The target is UPF0102 protein GCM10011342_25150 from Alphaproteobacteria.

Target sequence: MPARLTRQQAERRGRLAESIAALLLRLKGYRILAMRYKARGGEVDIVASRAGILVFVEVKARASHEAGITAVTAQARQRIAVAAERFISHKRLHPVPACRYDLITVRHLTPRHHKNAWRAGD

Starting nanobody (the binder), numbered sequentially along its chain: QVQLQESGGGLVQPGGSLRLSCAASGSTSGIFAMGWYRQVPGKERELVATIFPAGTTIFADSARGRFTISRGNAKNTVYLQMNNLKPEDTAVYYCWSMDQTPSGRQTWGQGTQVTVSS

Structure prediction before any mutation:
Amino acid sequence: MPARLTRQQAERRGRLAESIAALLLRLKGYRILAMRYKARGGEVDIVASRAGILVFVEVKARASHEAGITAVTAQARQRIAVAAERFISHKRLHPVPACRYDLITVRHLTPRHHKNAWRAGD
Amino acid sequence: QVQLQESGGGLVQPGGSLRLSCAASGSTSGIFAMGWYRQVPGKERELVATIFPAGTTIFADSARGRFTISRGNAKNTVYLQMNNLKPEDTAVYYCWSMDQTPSGRQTWGQGTQVTVSS
């Protein structure tokens, strides 16, 4: 079992996972619009777009991809939704573009992209 | 798969108020955004207001400060309260929704006429 990470070690692991996720998205043809987007009441790790679809991406680095999937709680999803809506509002996007919530899990530096991992409101 | 039913349009004096209602039915669990657009004959539809599931709202500049948008207790109903109406607000008002599917399917209501005239 790995030892409990220090706050500093956990932060570095998260930033590395986000960089890996961003690279994966770019290789898949996504344009990265924002990283670590923060707004009052919420945050989301990556905002990206491809083919007219706006994608809000959460990144979870865990010992397994399954643990990464379960790490996205209802509370986390709510905070991501707030950030997403504020992004759309702040950028004055009209009409509202098609939107998707994705998860990228990272296990041992290996990313897996879970498209449409959850829906707004649940 | 989503149907939208508008109500509340009509004729009103300048400075008056109207409340538009929109009820969504069908496969409503996937709705990401709901709102209102309006169209004057010969012009493109323009945004009036949008409301999102987490409660964020967007208003066109022409509506800001005079209109409010809210969601009813039955989450599938949206209201547009229009105050201090002006002749330039005369238009057909359309309820609109956007699904969160990868396709982002939009649904439009049939429209309700709002006429602001003395």
């Amino acid at each position: 079992m790995p030892a409990r990470l220090t706050r500093q070690q956990a932060e570095r692991r998260g930033r590395l996972a986000e960089s890996i996720a961003a690279l994966l998205l770019r290789l898949k043809g996504y344009r990265i619009l924002a990283m670590r987007y923060k707004a009052r009441g919420g945050e989301v790790d990556i905002v990206a777009s491809r083919a007219g679809i706006l994608v809000f991406v959460e990144v979870k680095a865990r010992a397994s991809h399954e643990a990464g999937i379960t790490a996205v709680t209802a509370q986390a999803r709510q905070r991501i939704a707030v950030a997403a809506e504020r992004f759309i509002s702040h950028k004055r996007l009209h009409p509202v573009p098609a939107c998707r919530y994705d998860l990228i899990t990272v296990r041992h530096l290996t990313p897996r992209h879970h498209k449409n991992a959850w829906r707004a409101g649940d | 798969q989503v149907q939208l039913q508008e109500s509340g349009g009509g004729l009103v004096q300048p400075g008056g108020s109207l409340r538009l209602s929109c009820a969504a039915s069908g496969s409503t669990s996937g709705i990401f955004a709901m709102g209102w657009y309006r169209q004057v004959p010969g012009k493109e539809r323009e945004l009036v207001a949008t409301i999102f599931p987490a409660g964020t709202t967007i208003f066109a500049d022409s509506a800001r400060g005079r209109f409010t948008i809210s969601r009813g207790n039955a989450k599938n109903t949206v209201y547009l309260q229009m105050n201090n109406l002006k002749p330039e607000d005369t238009a057909v008002y359309y309820c609109w929704s956007m699904d969160q599917t990868p396709s982002g399917r939009q649904t439009w209501g049939q429209g309700t006429q709002v006429t602001v005239s003395s």

Every structure here is predicted, and every statement about binding is inferred from those predictions rather than measured.

## Round 1: Ile58→Glu

The binder's Ile58, in CDR2, rests against the target's Ser89 and His94. Swapping it for glutamate appears favorable to predicted binding, and this variant becomes the working design.

Glu58 keeps the Ser89 contact and forms a hydrogen bond with His94. Both neighbors are polar, so a side chain that accepts hydrogen bonds probably suits them better than a hydrocarbon does.

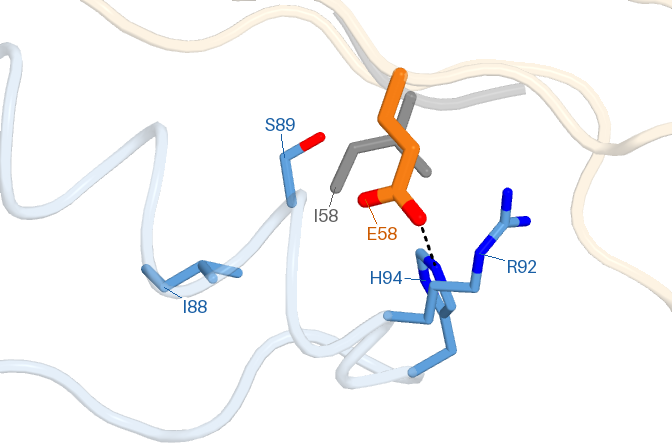
Ile58→Glu beside target Ile88, Ser89, Arg92 and His94, with the old side chain gray, the new one orange and target residues blue. Throughout, dashed lines are the polar contacts of just the one model drawn; only those that persist from model to model count as bonds in the text.

## Round 2: Gln100→Lys

The binder's Gln100, in CDR3, touches target Arg119 and Ala120 and hydrogen-bonds to the Ala120 backbone. The predicted effect of lysine on affinity is strongly detrimental, so Gln100 stays.

The variant has no reliable modelled placement on the target. Glutamine's neutral amide can both donate and accept hydrogen bonds, whereas lysine only donates and brings a positive charge near Arg119. Either difference could matter.

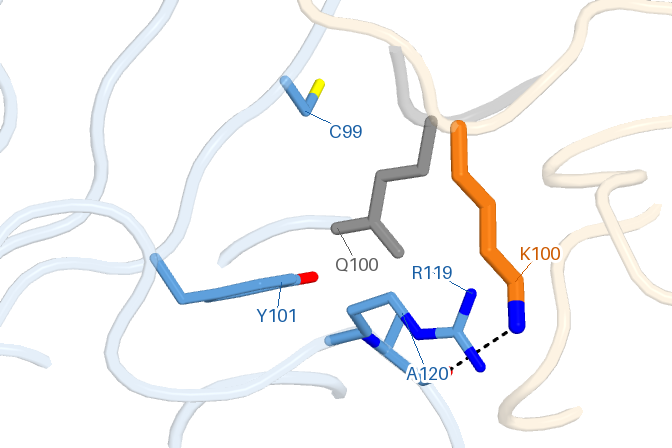
Gln100→Lys with target Cys99, Tyr101, Arg119 and Ala120.

## Round 3: Phe52→Gly

The binder's Phe52, in CDR2, lies against Glu85 and Ile88 on a target helix and Val96 on a loop. Incorporating glycine is expected to reduce affinity sharply, and the swap is discarded.

The complex can no longer be modelled with confidence. Removing the ring probably leaves a gap over the hydrophobic Ile88 and Val96, and glycine may also loosen CDR2.

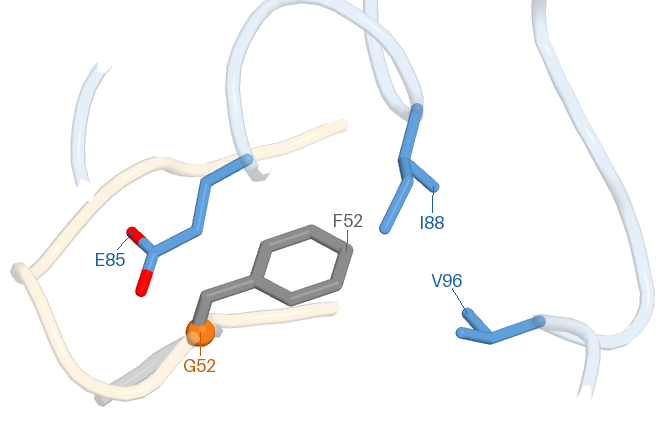
Phe52→Gly laid onto the earlier design's pose, with target Glu85, Ile88 and Val96.

## Round 4: Pro53→Leu and Thr56→Val

In CDR2, Pro53 touches target Ala120, while Thr56 lies against target Glu85 and hydrogen-bonds to it through both backbone and side chain. The pair seems favorable to predicted binding, and both swaps enter the working design.

Leu53 keeps the Ala120 contact and adds a backbone hydrogen bond to Glu85, plausibly because it has the backbone NH that proline lacks. Val56 gives up the hydroxyl's bond, retains the backbone one and reaches target Arg86. The binder's Phe32 also meets Glu85. Neither swap can be credited alone.

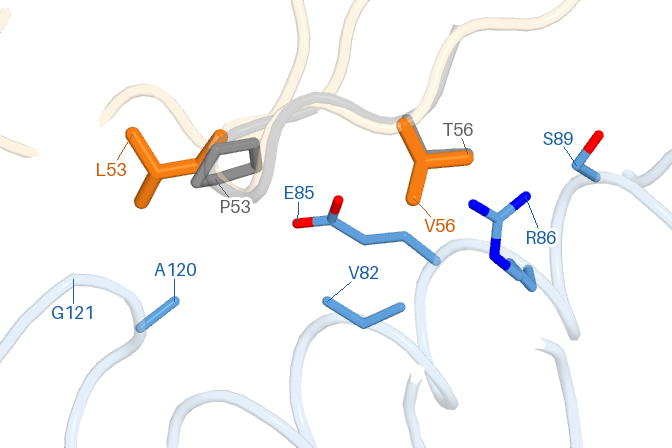
Pro53→Leu and Thr56→Val with target Val82, Glu85, Arg86, Ser89, Ala120 and Gly121.

## Round 5: Phe52→Asp and Glu58→Arg

The binder's Phe52 covers target Glu85, Ile88 and Val96, and its Glu58 touches Ser89 and bonds to His94. The computed effect of these swaps on affinity is severely detrimental, and neither is kept.

No convincing binding arrangement emerges. Aspartate would put a negative charge beside Glu85 and a hydrophobic patch, while arginine reverses the charge near His94. Since losing the ring was enough in round 3, this says little about Arg58 itself.

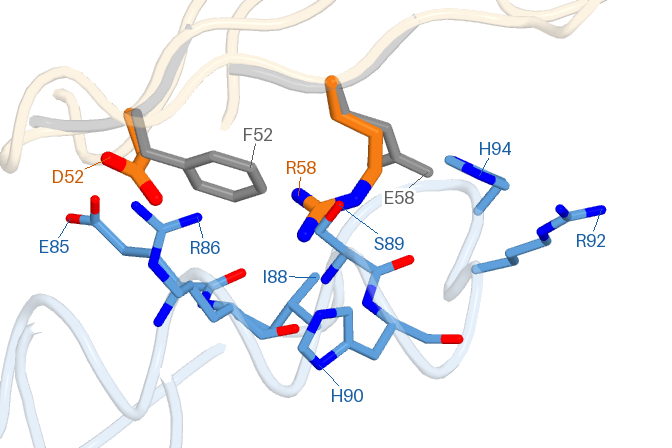
Phe52→Asp and Glu58→Arg laid onto the earlier design's pose, with target Glu85, Arg86, Ile88, Ser89, His90, Arg92 and His94.

## Round 6: Phe52→Ser and Gly104→Ser

The binder's Phe52 is swapped again, along with Gly104 in CDR3, which only grazes target Ala98. Incorporating both serines is predicted to cut affinity heavily, so the working design stands.

Once more, the nanobody finds no dependable position. A small polar side chain probably cannot replace the ring against target Ile88 and Val96, and any effect of Ser104 is hidden.

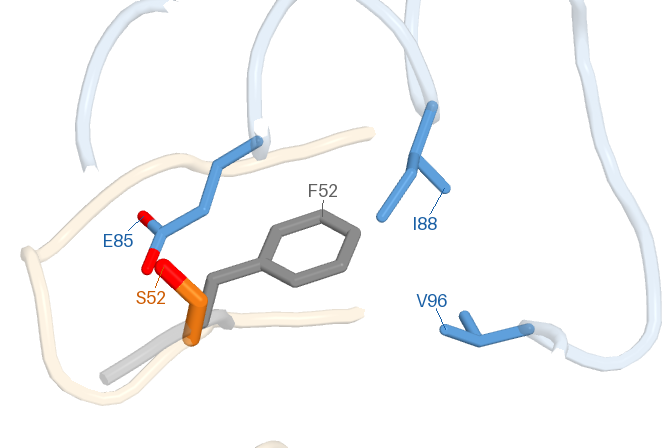
Phe52→Ser laid onto the earlier design's pose, with target Glu85, Ile88 and Val96.

## Round 7: Gly30→Ser and Phe32→Thr

In CDR1, Gly30 brushes target Arg119, while Phe32 spans target Glu85, Ile88, Val96, Cys99 and Ala120. The pair looks highly unfavorable to predicted binding and is dropped.

Ser30 remains as marginal as glycine was, but Thr32 retains only a faint contact with Ala120. The lost aromatic surface is the likelier cause, though the swaps are not tested separately.

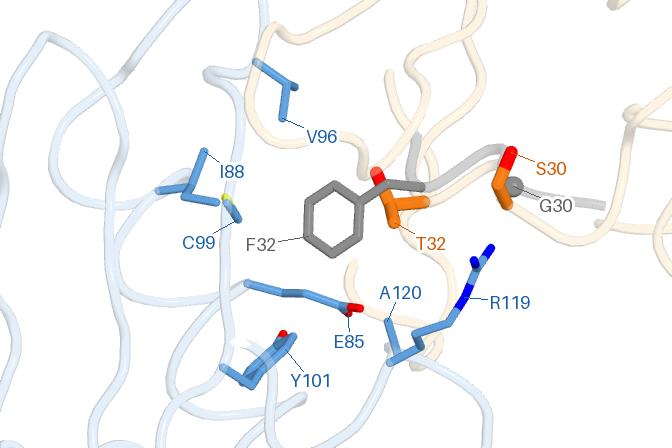
Gly30→Ser and Phe32→Thr with target Glu85, Ile88, Val96, Cys99, Tyr101, Arg119 and Ala120.

## Round 8: Ser29→Leu and Gly30→Arg

The binder's Ser29 has no lasting target contact, and Gly30 just reaches target Arg119. Essentially no effect on affinity is expected from this pair, and the working design is unchanged.

Leu29 also stays clear of the target. Arg30 puts a positive charge near Arg119, and the binder's Gln106 loses contact with target Pro95, without an evident net cost. This edge of CDR1 may be exposed enough to tolerate large side chains.

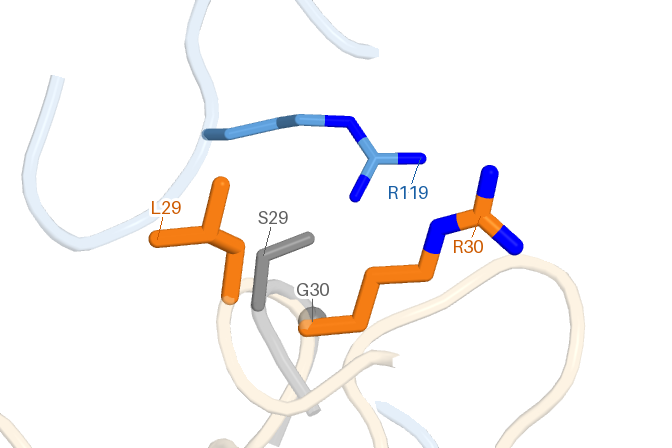
Ser29→Leu and Gly30→Arg with target Arg119.

## Round 9: Phe32→Leu and Thr57→Val

The binder's Phe32 reaches across the target's helix, strand and loops, whereas Thr57, in CDR2, only skims Ser89. Incorporating these swaps is predicted to reduce affinity, so both are left out.

Val57 still skims Ser89, but Leu32 holds on to Cys99 alone. Together with round 7, this suggests that position 32 needs a ring's breadth as well as hydrophobicity, although Val57 may share the blame.

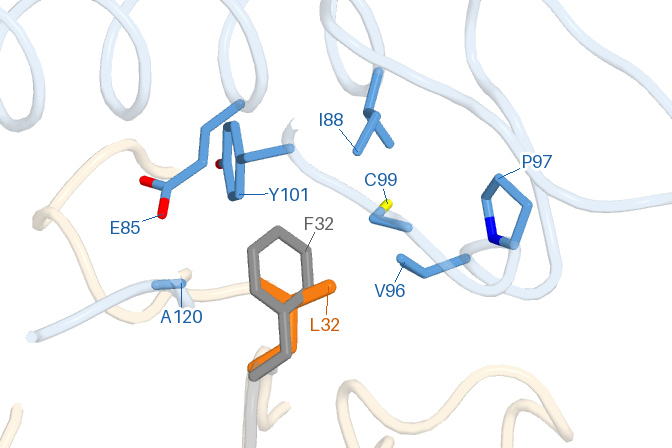
Phe32→Leu with target Glu85, Ile88, Val96, Pro97, Cys99, Tyr101 and Ala120.

## Round 10: Thr57→Pro

The binder's Thr57, with its slight touch on target Ser89, now changes alone. Proline seems unfavorable to predicted binding and is not adopted.

The Ser89 contact stays slight, while the binder's Gln106 leaves target Pro95. That loss also occurred in round 8 without a net penalty, so the contacts explain little. Proline may constrain the backbone between Val56 and Glu58.

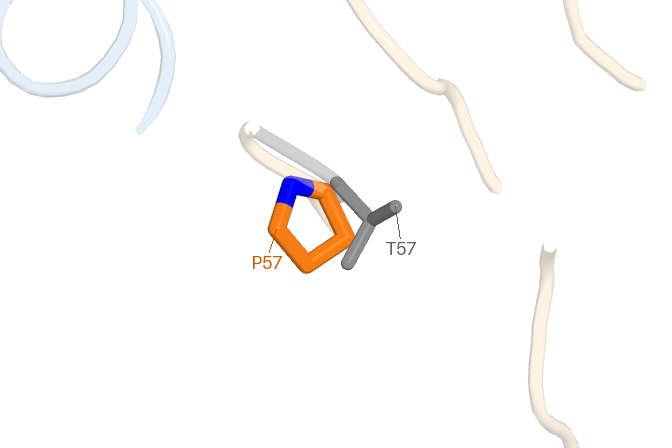
Thr57→Pro, with no target residue close enough to be drawn.

## Round 11: Phe52→Asp and Glu58→Asp

These swaps replace the binder's ring against target Glu85, Ile88 and Val96 and shorten its side chain bonded to His94. The expected effect on affinity is strongly detrimental, and Phe52 and Glu58 remain.

The prediction settles on no trustworthy complex. Asp52 fares badly whether position 58 is positive or negative, which again points to the missing ring. Asp58 cannot be judged separately.

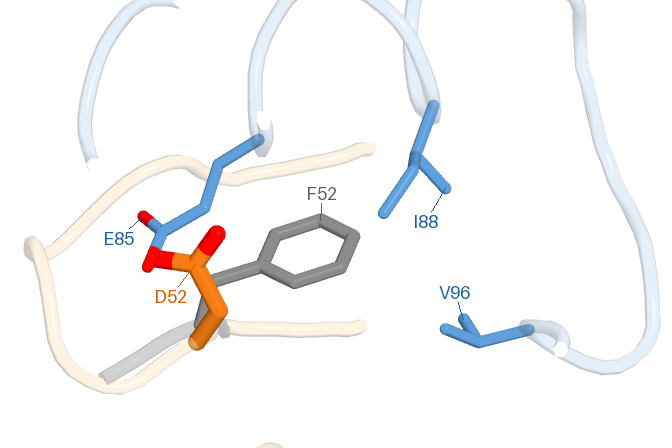
Phe52→Asp laid onto the earlier design's pose, with target Glu85, Ile88 and Val96.

## Round 12: Phe52→Tyr and Thr101→Leu

The binder's Phe52 changes together with Thr101 in CDR3, which touches Arg100 and hydrogen-bonds to the Cys99 backbone on a target strand. Incorporating the pair is predicted to leave affinity about the same, and neither swap is carried forward.

Tyr52 preserves phenylalanine's contacts, consistent with a need for an aromatic ring. Leu101 trades the hydrogen bond for packing against target Ile53, Ala98, Cys99 and Arg100. Elsewhere, the binder's Ala54 gains target Val82, while its Phe32, Met98 and Gln106 lose Ala120, Val96 and Pro95 respectively. Gains and losses may cancel.

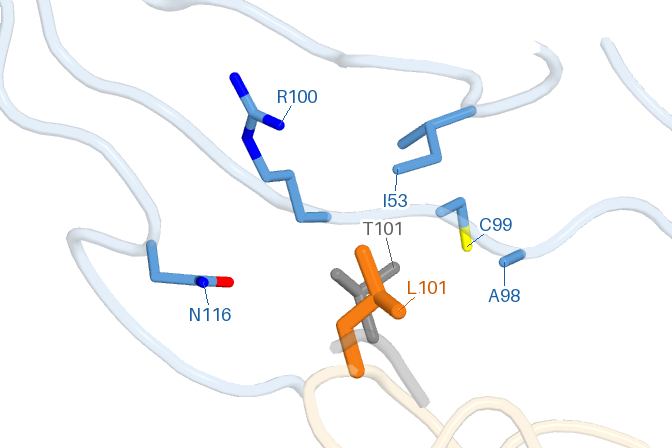
Thr101→Leu with target Ile53, Ala98, Cys99, Arg100 and Asn116.

## Round 13: Val56→Met and Thr101→Glu

The binder's Val56 lies against target Glu85 and Arg86, and its Thr101 against the strand at Cys99 and Arg100. These swaps appear unfavorable to predicted binding and are set aside.

Met56 reproduces valine's contacts. Glu101 touches target Ile53 and Arg100 and bonds to Cys99 backbone to backbone, but forms no salt bridge with the arginine. The binder's Met98 gains target Pro97, while its Phe32, Ala54 and Glu58 lose Ala120, Ala81 and Ser89 respectively. The interface may have shifted, but which swap is responsible is unclear.

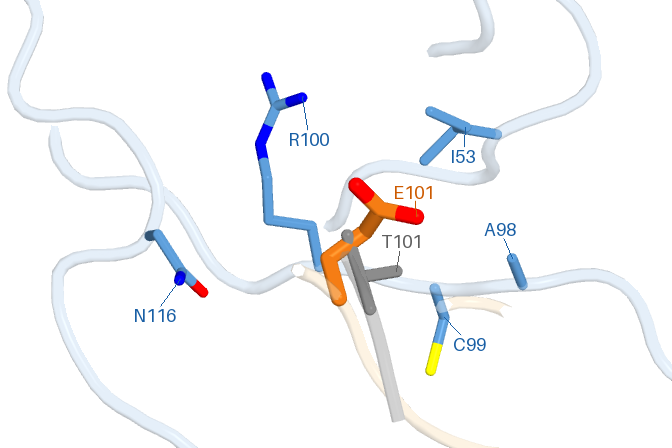
Thr101→Glu with target Ile53, Ala98, Cys99, Arg100 and Asn116.

## Round 14: Gln106→Phe

The binder's Gln106, in CDR3, leans on target Pro95. The modelled effect of phenylalanine on affinity is detrimental, so glutamine stays.

Phe106 still touches Pro95, but the binder's Leu53 and Glu58 lose their hydrogen bonds to target Glu85 and His94. Glu58 instead forms a salt bridge with target Arg92, apparently too little to compensate. The bulkier ring may nudge the whole nanobody out of position.

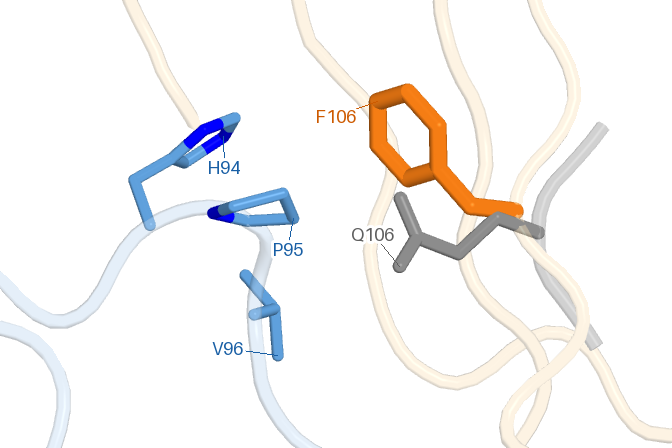
Gln106→Phe with target His94, Pro95 and Val96.

## Round 15: Glu58→Ile

This swap returns the binder's Glu58, which touches target Ser89 and bonds to His94, to its starting residue. Incorporating isoleucine is expected to reduce affinity greatly, and Glu58 is retained.

Ile58 keeps only Ser89, and the binder's Gln106 slips off target Pro95. Rounds 1 and 15 isolate the same position in opposite directions, and both suggest that the hydrogen bond to His94 matters.

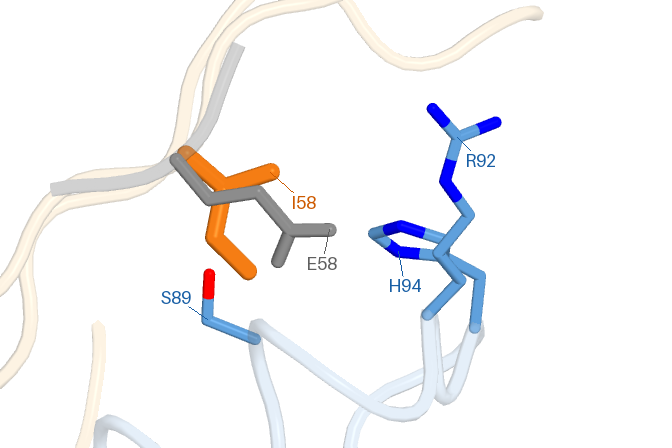
Glu58→Ile with target Ser89, Arg92 and His94.

## Round 16: Leu53→Ser and Pro102→Ser

The binder's Leu53 touches target Ala120 and bonds to Glu85 through its backbone, while Pro102, in CDR3, makes no consistent target contact. The pair seems favorable to predicted binding, and both serines join the working design.

Ser53 keeps the backbone bond but leaves Ala120, and Ser102 remains off the target. The binder's Phe32 and Gln100 also stop packing against Ala120, and Met98 leaves target Val96, while Gln100 gains target Tyr101. These contacts do not readily explain the improvement. Position 53 may mainly need its backbone NH, and removing a proline may let CDR3 settle differently, but neither swap is isolated.

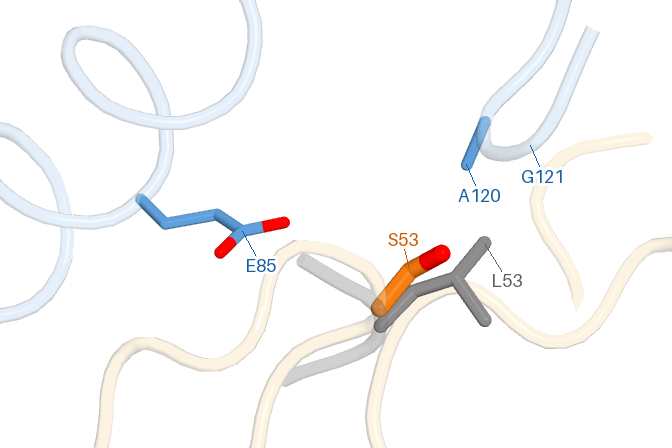
Leu53→Ser with target Glu85, Ala120 and Gly121.

## Round 17: Ala54→Asn and Gln100→Met

The binder's Ala54 touches target Ala81 and bonds to Glu85 through its backbone. Its Gln100 now rests on target Tyr101 and hydrogen-bonds to the backbones of Cys99 and Ala120. The predicted effect of the swaps on affinity is severely detrimental, and both are rejected.

The modelled placement becomes unreliable. Methionine is similar to glutamine in length but lacks the amide that makes those bonds, and asparagine may crowd the target helix. Either could be responsible.

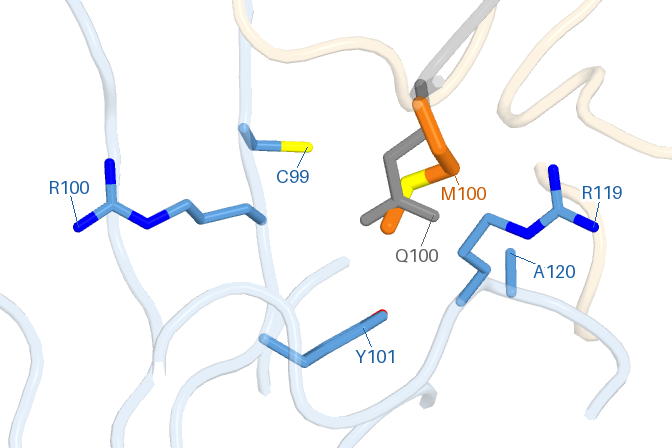
Gln100→Met laid onto the earlier design's pose, with target Cys99, Arg100, Tyr101, Arg119 and Ala120.

## Round 18: Phe52→Tyr and Gln100→Leu

The binder's Phe52 still covers target Glu85, Ile88 and Val96, and its Gln100 still bridges the Cys99 and Ala120 backbones. Incorporating both swaps is predicted to lower affinity sharply, so the working design is kept.

Tyr52 preserves the ring's contacts, but Leu100 merely touches Cys99, with both hydrogen bonds gone. New contacts from the binder's Ser53, Ala54 and Met98 to target Glu85, Val82 and Val96 apparently do not compensate. Because Tyr52 seemed tolerated in round 12, the lost amide is the likelier cause.

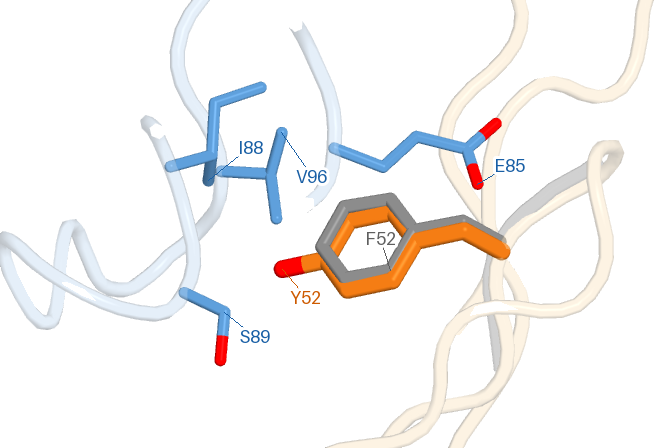
Phe52→Tyr with target Glu85, Ile88, Ser89 and Val96.

## The final design

The best design overall comes from round 16 and differs from the start by Pro53→Ser, Thr56→Val, Ile58→Glu and Pro102→Ser. It is predicted to bind far better than the starting nanobody, with a confidently modelled interface.

Final sequence: QVQLQESGGGLVQPGGSLRLSCAASGSTSGIFAMGWYRQVPGKERELVATIFSAGVTEFADSARGRFTISRGNAKNTVYLQMNNLKPEDTAVYYCWSMDQTSSGRQTWGQGTQVTVSS

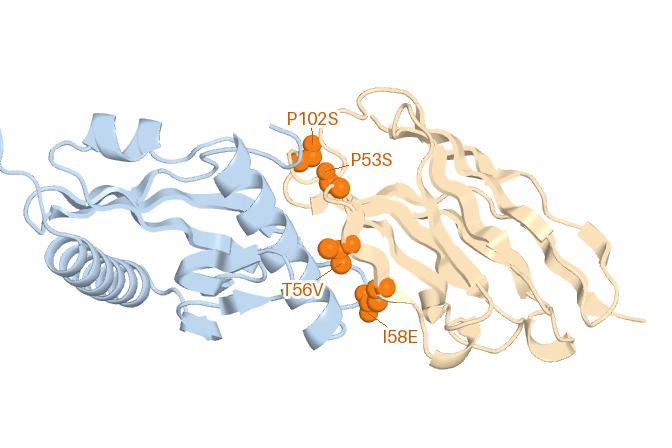
The whole final complex, with the target pale blue, the binder pale orange and the side chains that differ from the start as orange spheres.

## What this target wants

The predictions favor aromatic rings at binder positions 32 and 52, covering the hydrophobic patch around target Ile88 and Val96. Phenylalanine serves at both, and tyrosine seems tolerated at 52. The binder's Tyr37, Leu47, Trp96 and Gln106 add contacts along the target loop from His94 to Val96.

Around that patch, they favor specific hydrogen bonds: Gln100 to the target's Cys99 and Ala120 backbones, Glu58 to target His94, and the backbone of binder residues 53, 54 and 56 to target Glu85. The best design has serine, alanine and valine at those last three positions, though their individual contributions are untested.

They disfavor small or charged residues at 52, isoleucine at 58, proline at 57 and phenylalanine at 106. Every variant that replaces Phe32 or Gln100 is also predicted to bind worse, so both are best left in place.